Fitting a minibinder to a strand surface of N-acetylglutamate synthase

A surface built from β-strands poses an awkward chemical problem. On this site in N-acetylglutamate synthase, nonpolar side chains lie among histidines and charged groups, so a binder must cover the greasy patches without stripping water from polar atoms it cannot pair. Every structure and every change in binding described here is computed, not measured.

Target sequence: MLQYDGKTFIPQSNSSNGEVSEGTIFQYRQDGNILTGTYQGGSIVSGVLVGTVKEDGTLHFRYHHVGKDGSMRSGSCHSTPKQLDNGKIQLLERWKWMDGDQSEGESVIVEQ

Starting binder, 78 residues: MKSIKNPKNRKIAVEKLKEKLELYESLPEEERSEFVLRSLLLLALYQLLKDGYIDIDEFTDEEYKELIEEAKEELRNQ

Computed backbone of the complex, before any changes:
């Protein structure tokens, strides 16, 4: 099982409707199969997430954040890992807003 | 079982969510924000996962919203 505890991720790409941008930093923690994390930077003032890590290393979590414009977003995400040639983890994220316009999108973040 | 389909686990989940809503309502007005509310609800989710009452894959986003609304309604009826 992949371990995410203490890892930092940064954006590589995002759908045009996403709010994660250059400058956002994700800090993950893991206790057993329980994933927690924070993210901030770019247009995001503060964000938090809670979920689980599956045995194949995929993630399923719920999150919310507040942006610099004062807006609140919450949603869920399924992340699929790919281990890169340098040993770092790349995550393909499929996310969905749970309130607001309930849009969906994809993003890629990579272990720093 | 770690399923929200188990009525005992569902009741425990609703009670944990109510606990966090009550805590939120007890905060001074200047400390009550939507971010704080949602963070407290995520803390309830964390506790439910950690204590083994639920599995995040065993309920949908809509069911999660329904649990939160159920907790809110129970508080209104106290």
């Amino acid at each position: 099982m992949l371990q995410y505890d203490g890892k930092t991720f940064i954006p590589q790409s995002n759908s045009s409707n996403g709010e994660v941008s250059e400058g956002t930093i994700f800090q993950y923690r893991q206790d057993g199969n329980i994933l927690t994390g924070t993210y901030q930077g770019g247009s995001i003032v503060s964000g938090v997430l809670v979920g689980t890590v599956k045995e194949d290393g995929t993630l399923h979590f719920r999150y919310h954040h507040v942006g610099k414009d004062g807006s609140m977003r919450s949603g869920s995400c399924h992340s699929t890992p790919k281990q890169l040639d340098n040993g770092k983890i790349q995550l393909l994220e499929r996310w969905k807003w749970m309130d607001g316009d309930q849009s969906e999108g994809e993003s890629v973040i990579v272990e720093q | 079982m770690k399923s929200i389909k188990n009525p005992k686990n569902r009741k425990i989940a609703v009670e944990k969510l109510k606990e966090k809503l009550e805590l939120y309502e007890s905060l001074p007005e200047e400390e009550r924000s939507e971010f704080v509310l949602r963070s407290l609800l995520l803390l309830a989710l964390y506790q439910l996962l950690k204590d083994g009452y639920i599995d995040i894959d065993e309920f949908t986003d809509e069911e999660y919203k329904e649990l939160i609304e159920e907790a809110k309604e129970e508080l209104r009826n106290q």

The binder meets the target through helix 2, the following loop and helix 3. Each variant is made from, and compared with, the best design so far, called the working design.

We begin with the binder's loop edits Ile56→Val and Asp57→Asn. Ile56 rests on target Thr52, His60, Phe61 and Arg62, while Asp57 forms a salt bridge with target Lys54 and a hydrogen bond with His60. The pair leaves a much weaker predicted binder. Valine reaches only target Thr52, and asparagine just grazes Lys54. Lost bulk and lost charge could each contribute.

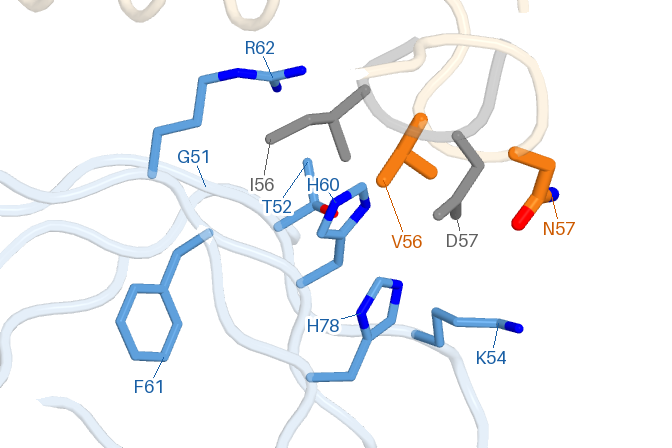
Ile56→Val and Asp57→Asn near target Thr52, Lys54, His60 and Arg62, with old side chains gray, new ones orange and target residues blue. These views use one predicted model apiece and draw its polar contacts as dashes; the text follows the consensus of the predictions, so the two can differ.

Arg38→Ala shortens a helix 2 residue that lies against target His64 and Met72, hydrogen-bonds to Ser74 and pairs with Asp99. In the modelled complex, this is an affinity-enhancing change, and it enters the working design. Alanine keeps the packing without the polar links, and binder Leu42 gains target Leu49. Perhaps those links do not repay the cost of immobilizing and desolvating an arginine.

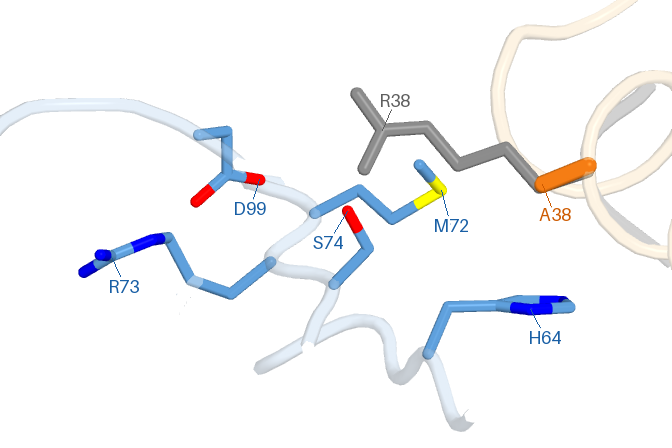
Arg38→Ala beside target His64, Met72, Ser74 and Asp99.

Ser39→His replaces a helix 2 serine hydrogen-bonded to target His64, including through backbone. I read the prediction as a large loss for binding. Histidine touches target Val48 but loses those bonds, and binder Ala38 and Leu42 shed contacts. The ring probably crowds a spot that suits a small hydroxyl.

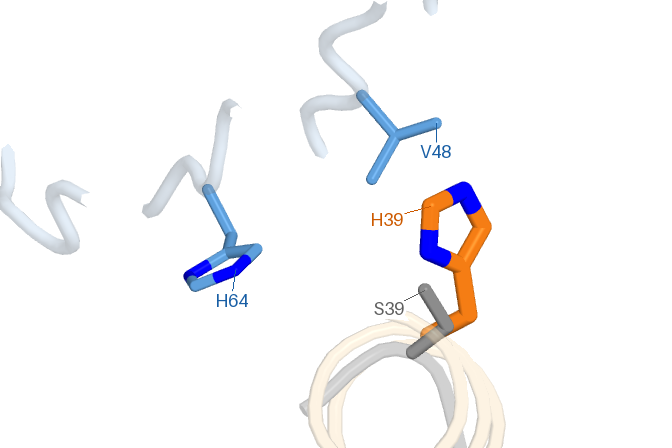
Ser39→His beside target Val48 and His64.

Next come Leu37→Glu, at a helix 2 position with no steady target contact, and Ile56→Met, at the loop residue covering target Thr52, His60, Phe61 and Arg62. They leave a stronger predicted binder, and both are kept. Methionine adds target Gly51, binder Thr60 gains a backbone hydrogen bond to target Arg62, and Glu37 stays off the target. A longer, flexible chain may fit the strands better, though neither edit is tested alone.

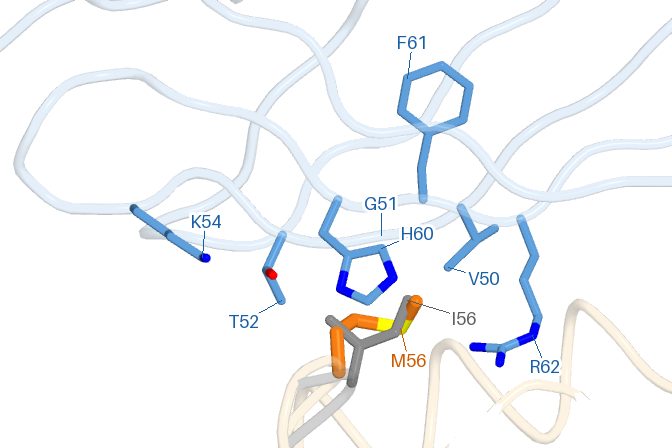
Ile56→Met among target Gly51, Thr52, His60, Phe61 and Arg62.

Asp61→Leu alters a helix 3 residue that pairs with target Arg62, hydrogen-bonds to Ser76 and touches Met98. The variant is computed to reduce affinity. Leucine packs against target Arg62 and Met98 but cannot make either polar link, which suggests that the carboxylate is worth more here than nonpolar surface.

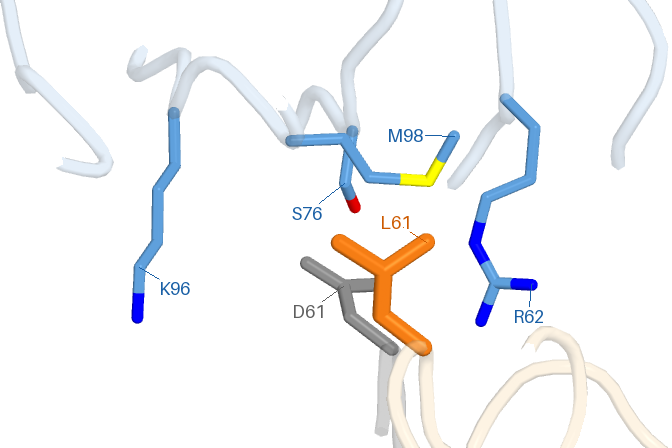
Asp61→Leu near target Arg62, Ser76, Lys96 and Met98.

Also in helix 3, we try Tyr64→Asp and Lys65→Ile. The tyrosine leans on target Arg62, and the lysine lies along target Met98 and hydrogen-bonds to its backbone. As modelled, this is a large loss for binding. Aspartate gains a salt bridge to target Arg62 and isoleucine still touches Met98, but the hydrogen bond goes, and binder Ala38, Leu42 and Met56 lose contacts. The new charge pair apparently cannot offset a poorer overall fit.

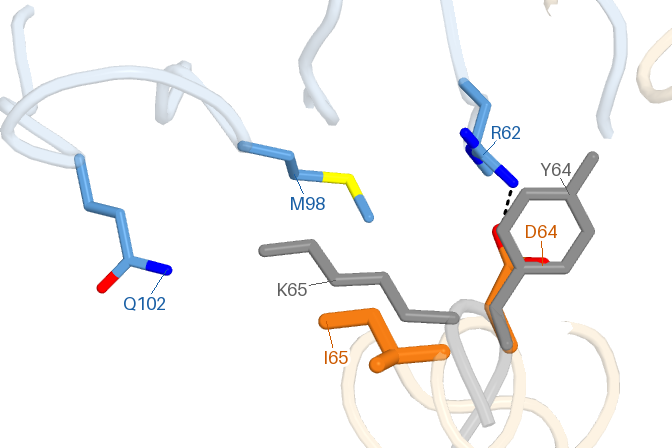
Tyr64→Asp and Lys65→Ile near target Arg62 and Met98.

Glu34→Ile and Phe59→Tyr change a helix 2 residue touching target Met72 and a loop residue touching target Arg62. They leave a weaker predicted binder. Isoleucine keeps its contact, but the new tyrosine hardly meets Arg62, and binder Tyr46 loses target Val50. The loop edit may be responsible, though the pair cannot establish that.

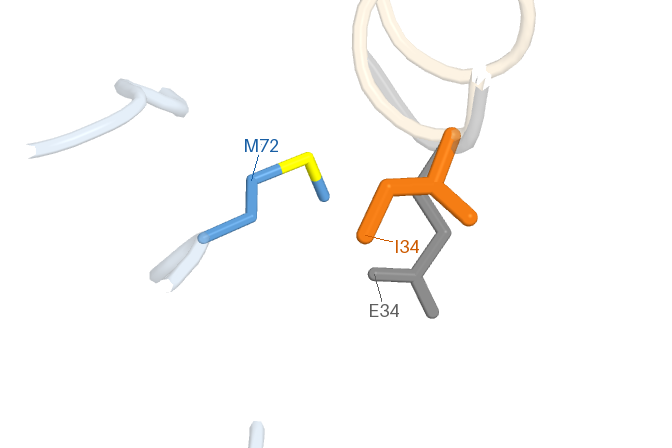
Glu34→Ile beside target Met72.

Glu34→Gln removes the charge from that same neighbour of target Met72. The modelled change is about affinity-neutral, so the working design stands. Glutamine makes the same contact, suggesting that the charge matters little.

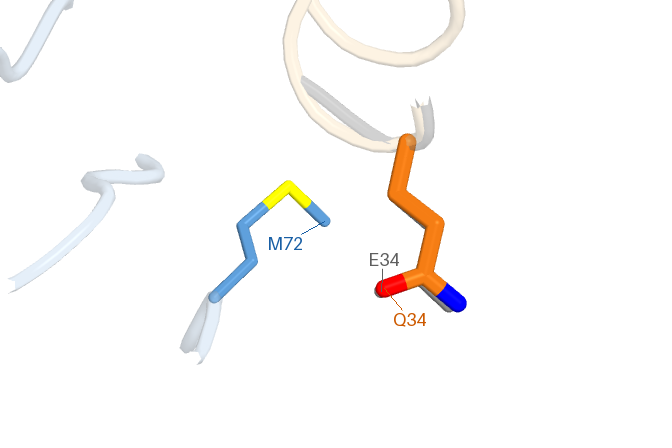
Glu34→Gln beside target Met72.

Glu34→Tyr revisits the contact with target Met72, along with Thr60→Gln at the loop residue that makes a backbone hydrogen bond to target Arg62. I take the computed result as a large loss for binding. Tyrosine still touches Met72, but glutamine has no steady contact, and binder Ala38, Leu42 and Asp61 each lose packing. Either the bulky ring or a disturbed loop might shift the binder.

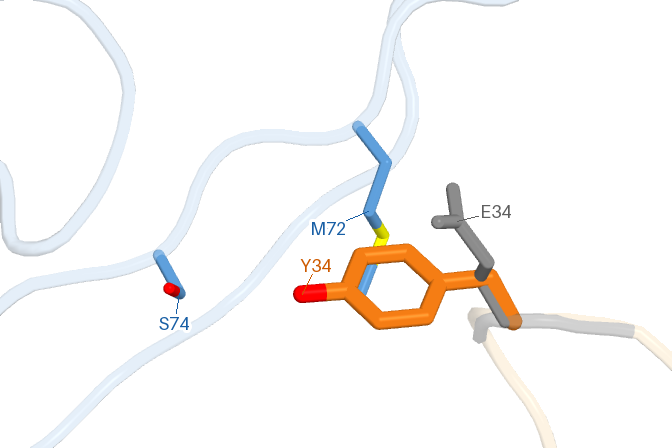
Glu34→Tyr near target Met72 and Ser74.

Now consider Phe35→Ser, Asp57→Glu and Asp61→Glu. Phe35, in helix 2, covers target Ser46, His64, His65, Val66 and Met72; Asp57 binds target Lys54 and His60, and Asp61 binds Arg62 and Ser76. The edits leave a far weaker predicted binder. Serine offers only a hydrogen bond to target His64, while binder Ser39 loses its bonds there. Glu57 keeps its partners, but Glu61 loses the salt bridge. Uncovering the patch under the ring is a likely cost, though not an isolated one.

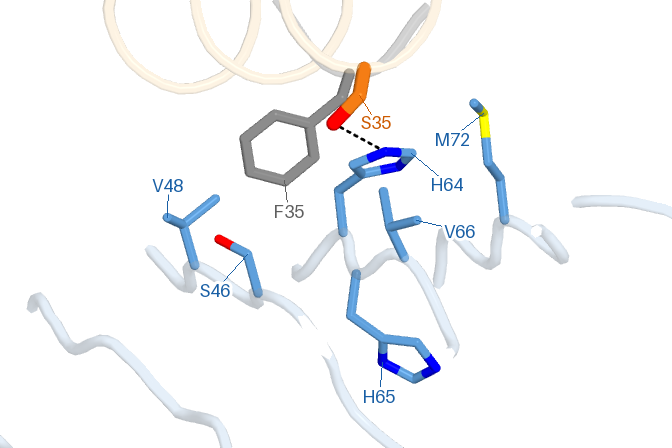
Phe35→Ser near target Ser46, His64, His65, Val66 and Met72.

Tyr46→Lys, Phe59→Met and Lys65→Leu span helix 2, the loop and helix 3. The old residues touch, respectively, target Ile34, Thr36 and Val50; target Arg62; and target Met98 with its backbone. Together the edits are predicted to enhance affinity, and all are carried forward. Lys46 lies on target Thr36 and Val50, Met59 makes a backbone hydrogen bond to Arg62, and Leu65 packs on Met98 without the old hydrogen bond. Leucine plausibly suits methionine's nonpolar surface, but the credit cannot be divided.

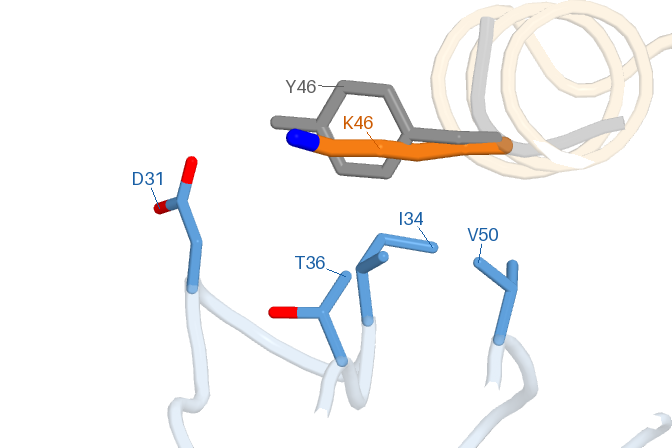
Tyr46→Lys near target Asp31, Ile34, Thr36 and Val50.

We then try Lys16→Tyr, Phe35→Met and Met59→Phe. Lys16, in helix 1, has no steady target contact; Phe35 covers target Ser46, His64, His65 and Val66; and Met59 makes its backbone bond to target Arg62. The prediction is a loss for binding. Tyr16 stays off the target, Met35 trades target Val66 for Met72, and Phe59 keeps the bond and adds packing, while binder Leu42 loses target Leu49. A flat ring may serve position 35 better, but the contacts give no clear explanation.

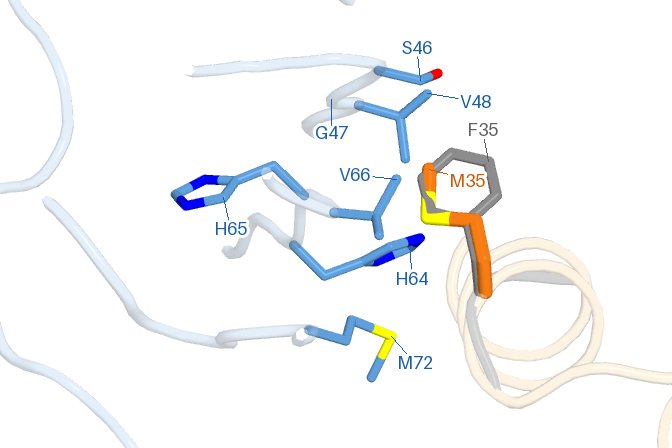
Phe35→Met near target Ser46, His64, His65, Val66 and Met72.

Lys46→Gln, Met59→Ala and Asp61→Met follow. Lys46 touches target Thr36 and Val50, Met59 bonds to target Arg62, and Asp61 now pairs with both Arg62 and Lys96 while also contacting Ser76 and Met98. These leave a much weaker predicted binder. Glutamine preserves the packing, but alanine loses steady contact and Met61 merely touches target Ser76. Binder Met56 also leaves target Arg62. Abandoning that arginine probably hurts, in keeping with Asp61→Leu.

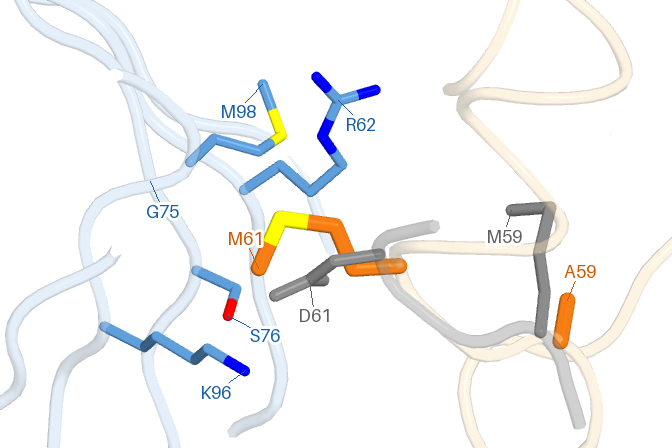
Asp61→Met and Met59→Ala near target Arg62, Ser76, Lys96 and Met98.

Glu34→Ile returns at the contact with target Met72, now with Leu45→Gln, where helix 2 rests on target Val50 and Arg62. The variant is roughly affinity-neutral in the model and is not adopted. Isoleucine keeps its contact, while glutamine hydrogen-bonds to target Arg62 and the backbone of Val50. Those bonds may compensate for lost packing, including that of binder Leu65 on target Met98.

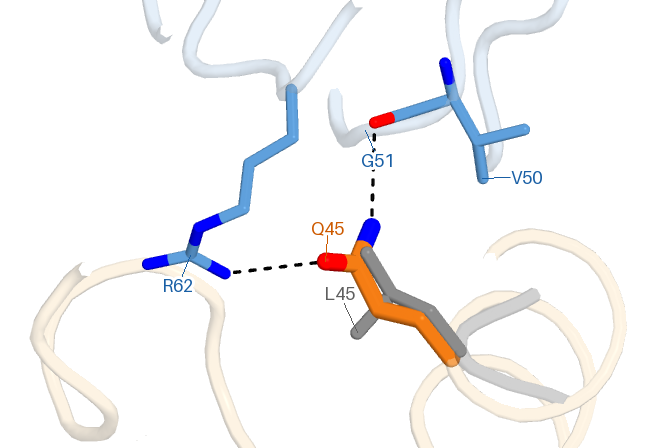
Leu45→Gln near target Val50, Gly51 and Arg62.

Take Phe35→Lys, Ala38→Lys and Asp57→Gly. Phe35 and Ala38 cover the patch around target His64, and Asp57 binds target Lys54 and His60. As I read the model, this is a loss for binding. Both lysines pack against target His64 and Met72, and Lys38 hydrogen-bonds to Ser74, but glycine scarcely reaches His60 and binder Ser39 loses its backbone bond. The missing salt bridge and the partly buried charges are both plausible causes.

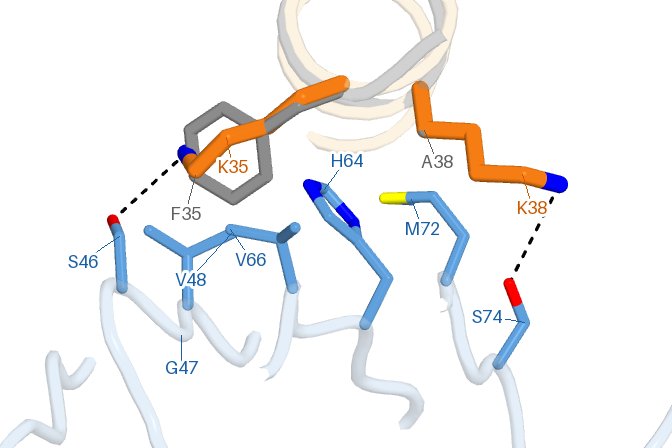
Phe35→Lys and Ala38→Lys near target His64, Val66, Met72 and Ser74.

Lys46→Arg exchanges the positive residue lying on target Thr36 and Val50. It leaves an about equally good predicted binder, and lysine stays. Arginine touches the same residues, probably because either side chain offers a similar hydrocarbon stem.

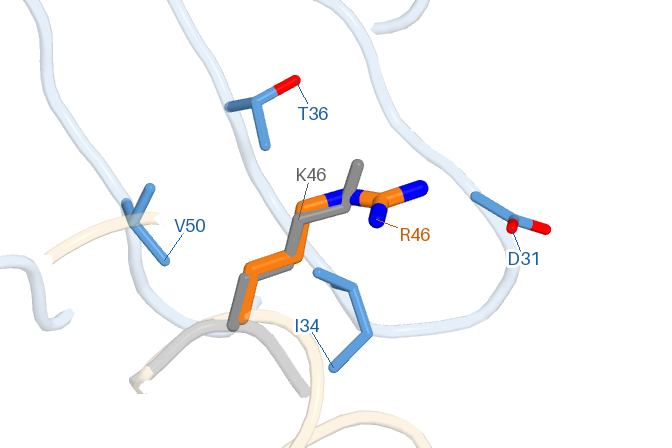
Lys46→Arg near target Asp31, Ile34, Thr36 and Val50.

The best design overall carries Leu37→Glu, Arg38→Ala, Tyr46→Lys, Ile56→Met, Phe59→Met and Lys65→Leu. It is predicted to bind far better than the start, with a confidently modelled interface.

Final binder: MKSIKNPKNRKIAVEKLKEKLELYESLPEEERSEFVEASLLLLALKQLLKDGYIDMDEMTDEEYLELIEEAKEELRNQ

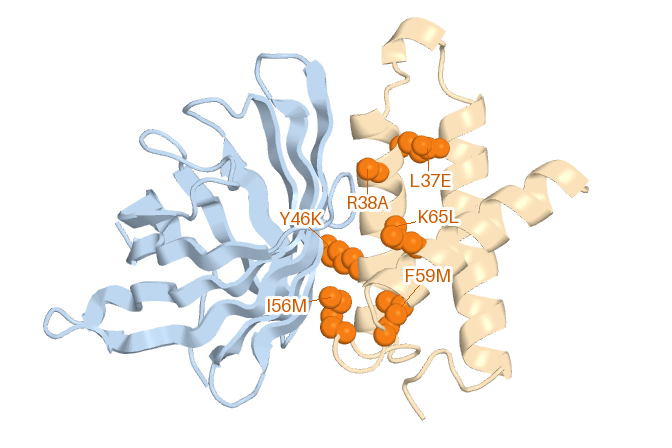
The final complex, with the target pale blue, the binder pale orange and side chains that differ from the start as orange spheres.

What does this target want? In helix 2, the predictions favor small residues near target His64: alanine at binder position 38 and a hydrogen-bonding serine at 39. Beside them, binder Phe35 supplies a broad ring, and Leu42, never edited, covers target Val48, Leu49 and Val50. Binder position 46 takes lysine or arginine, while 34 and 45 appear tolerant of some change.

In the loop and helix 3, the predictions favor aspartate at binder position 61, facing target Arg62 and Lys96. With less certainty, because these edits came in groups, they favor methionine at binder positions 56 and 59, aspartate at 57 facing target Lys54, and tyrosine at 64 and leucine at 65 against target Met98. They argue against crowding position 39, shrinking 35 or 56, removing the charges at 57 and 61, or disturbing the loop's backbone bond to target Arg62.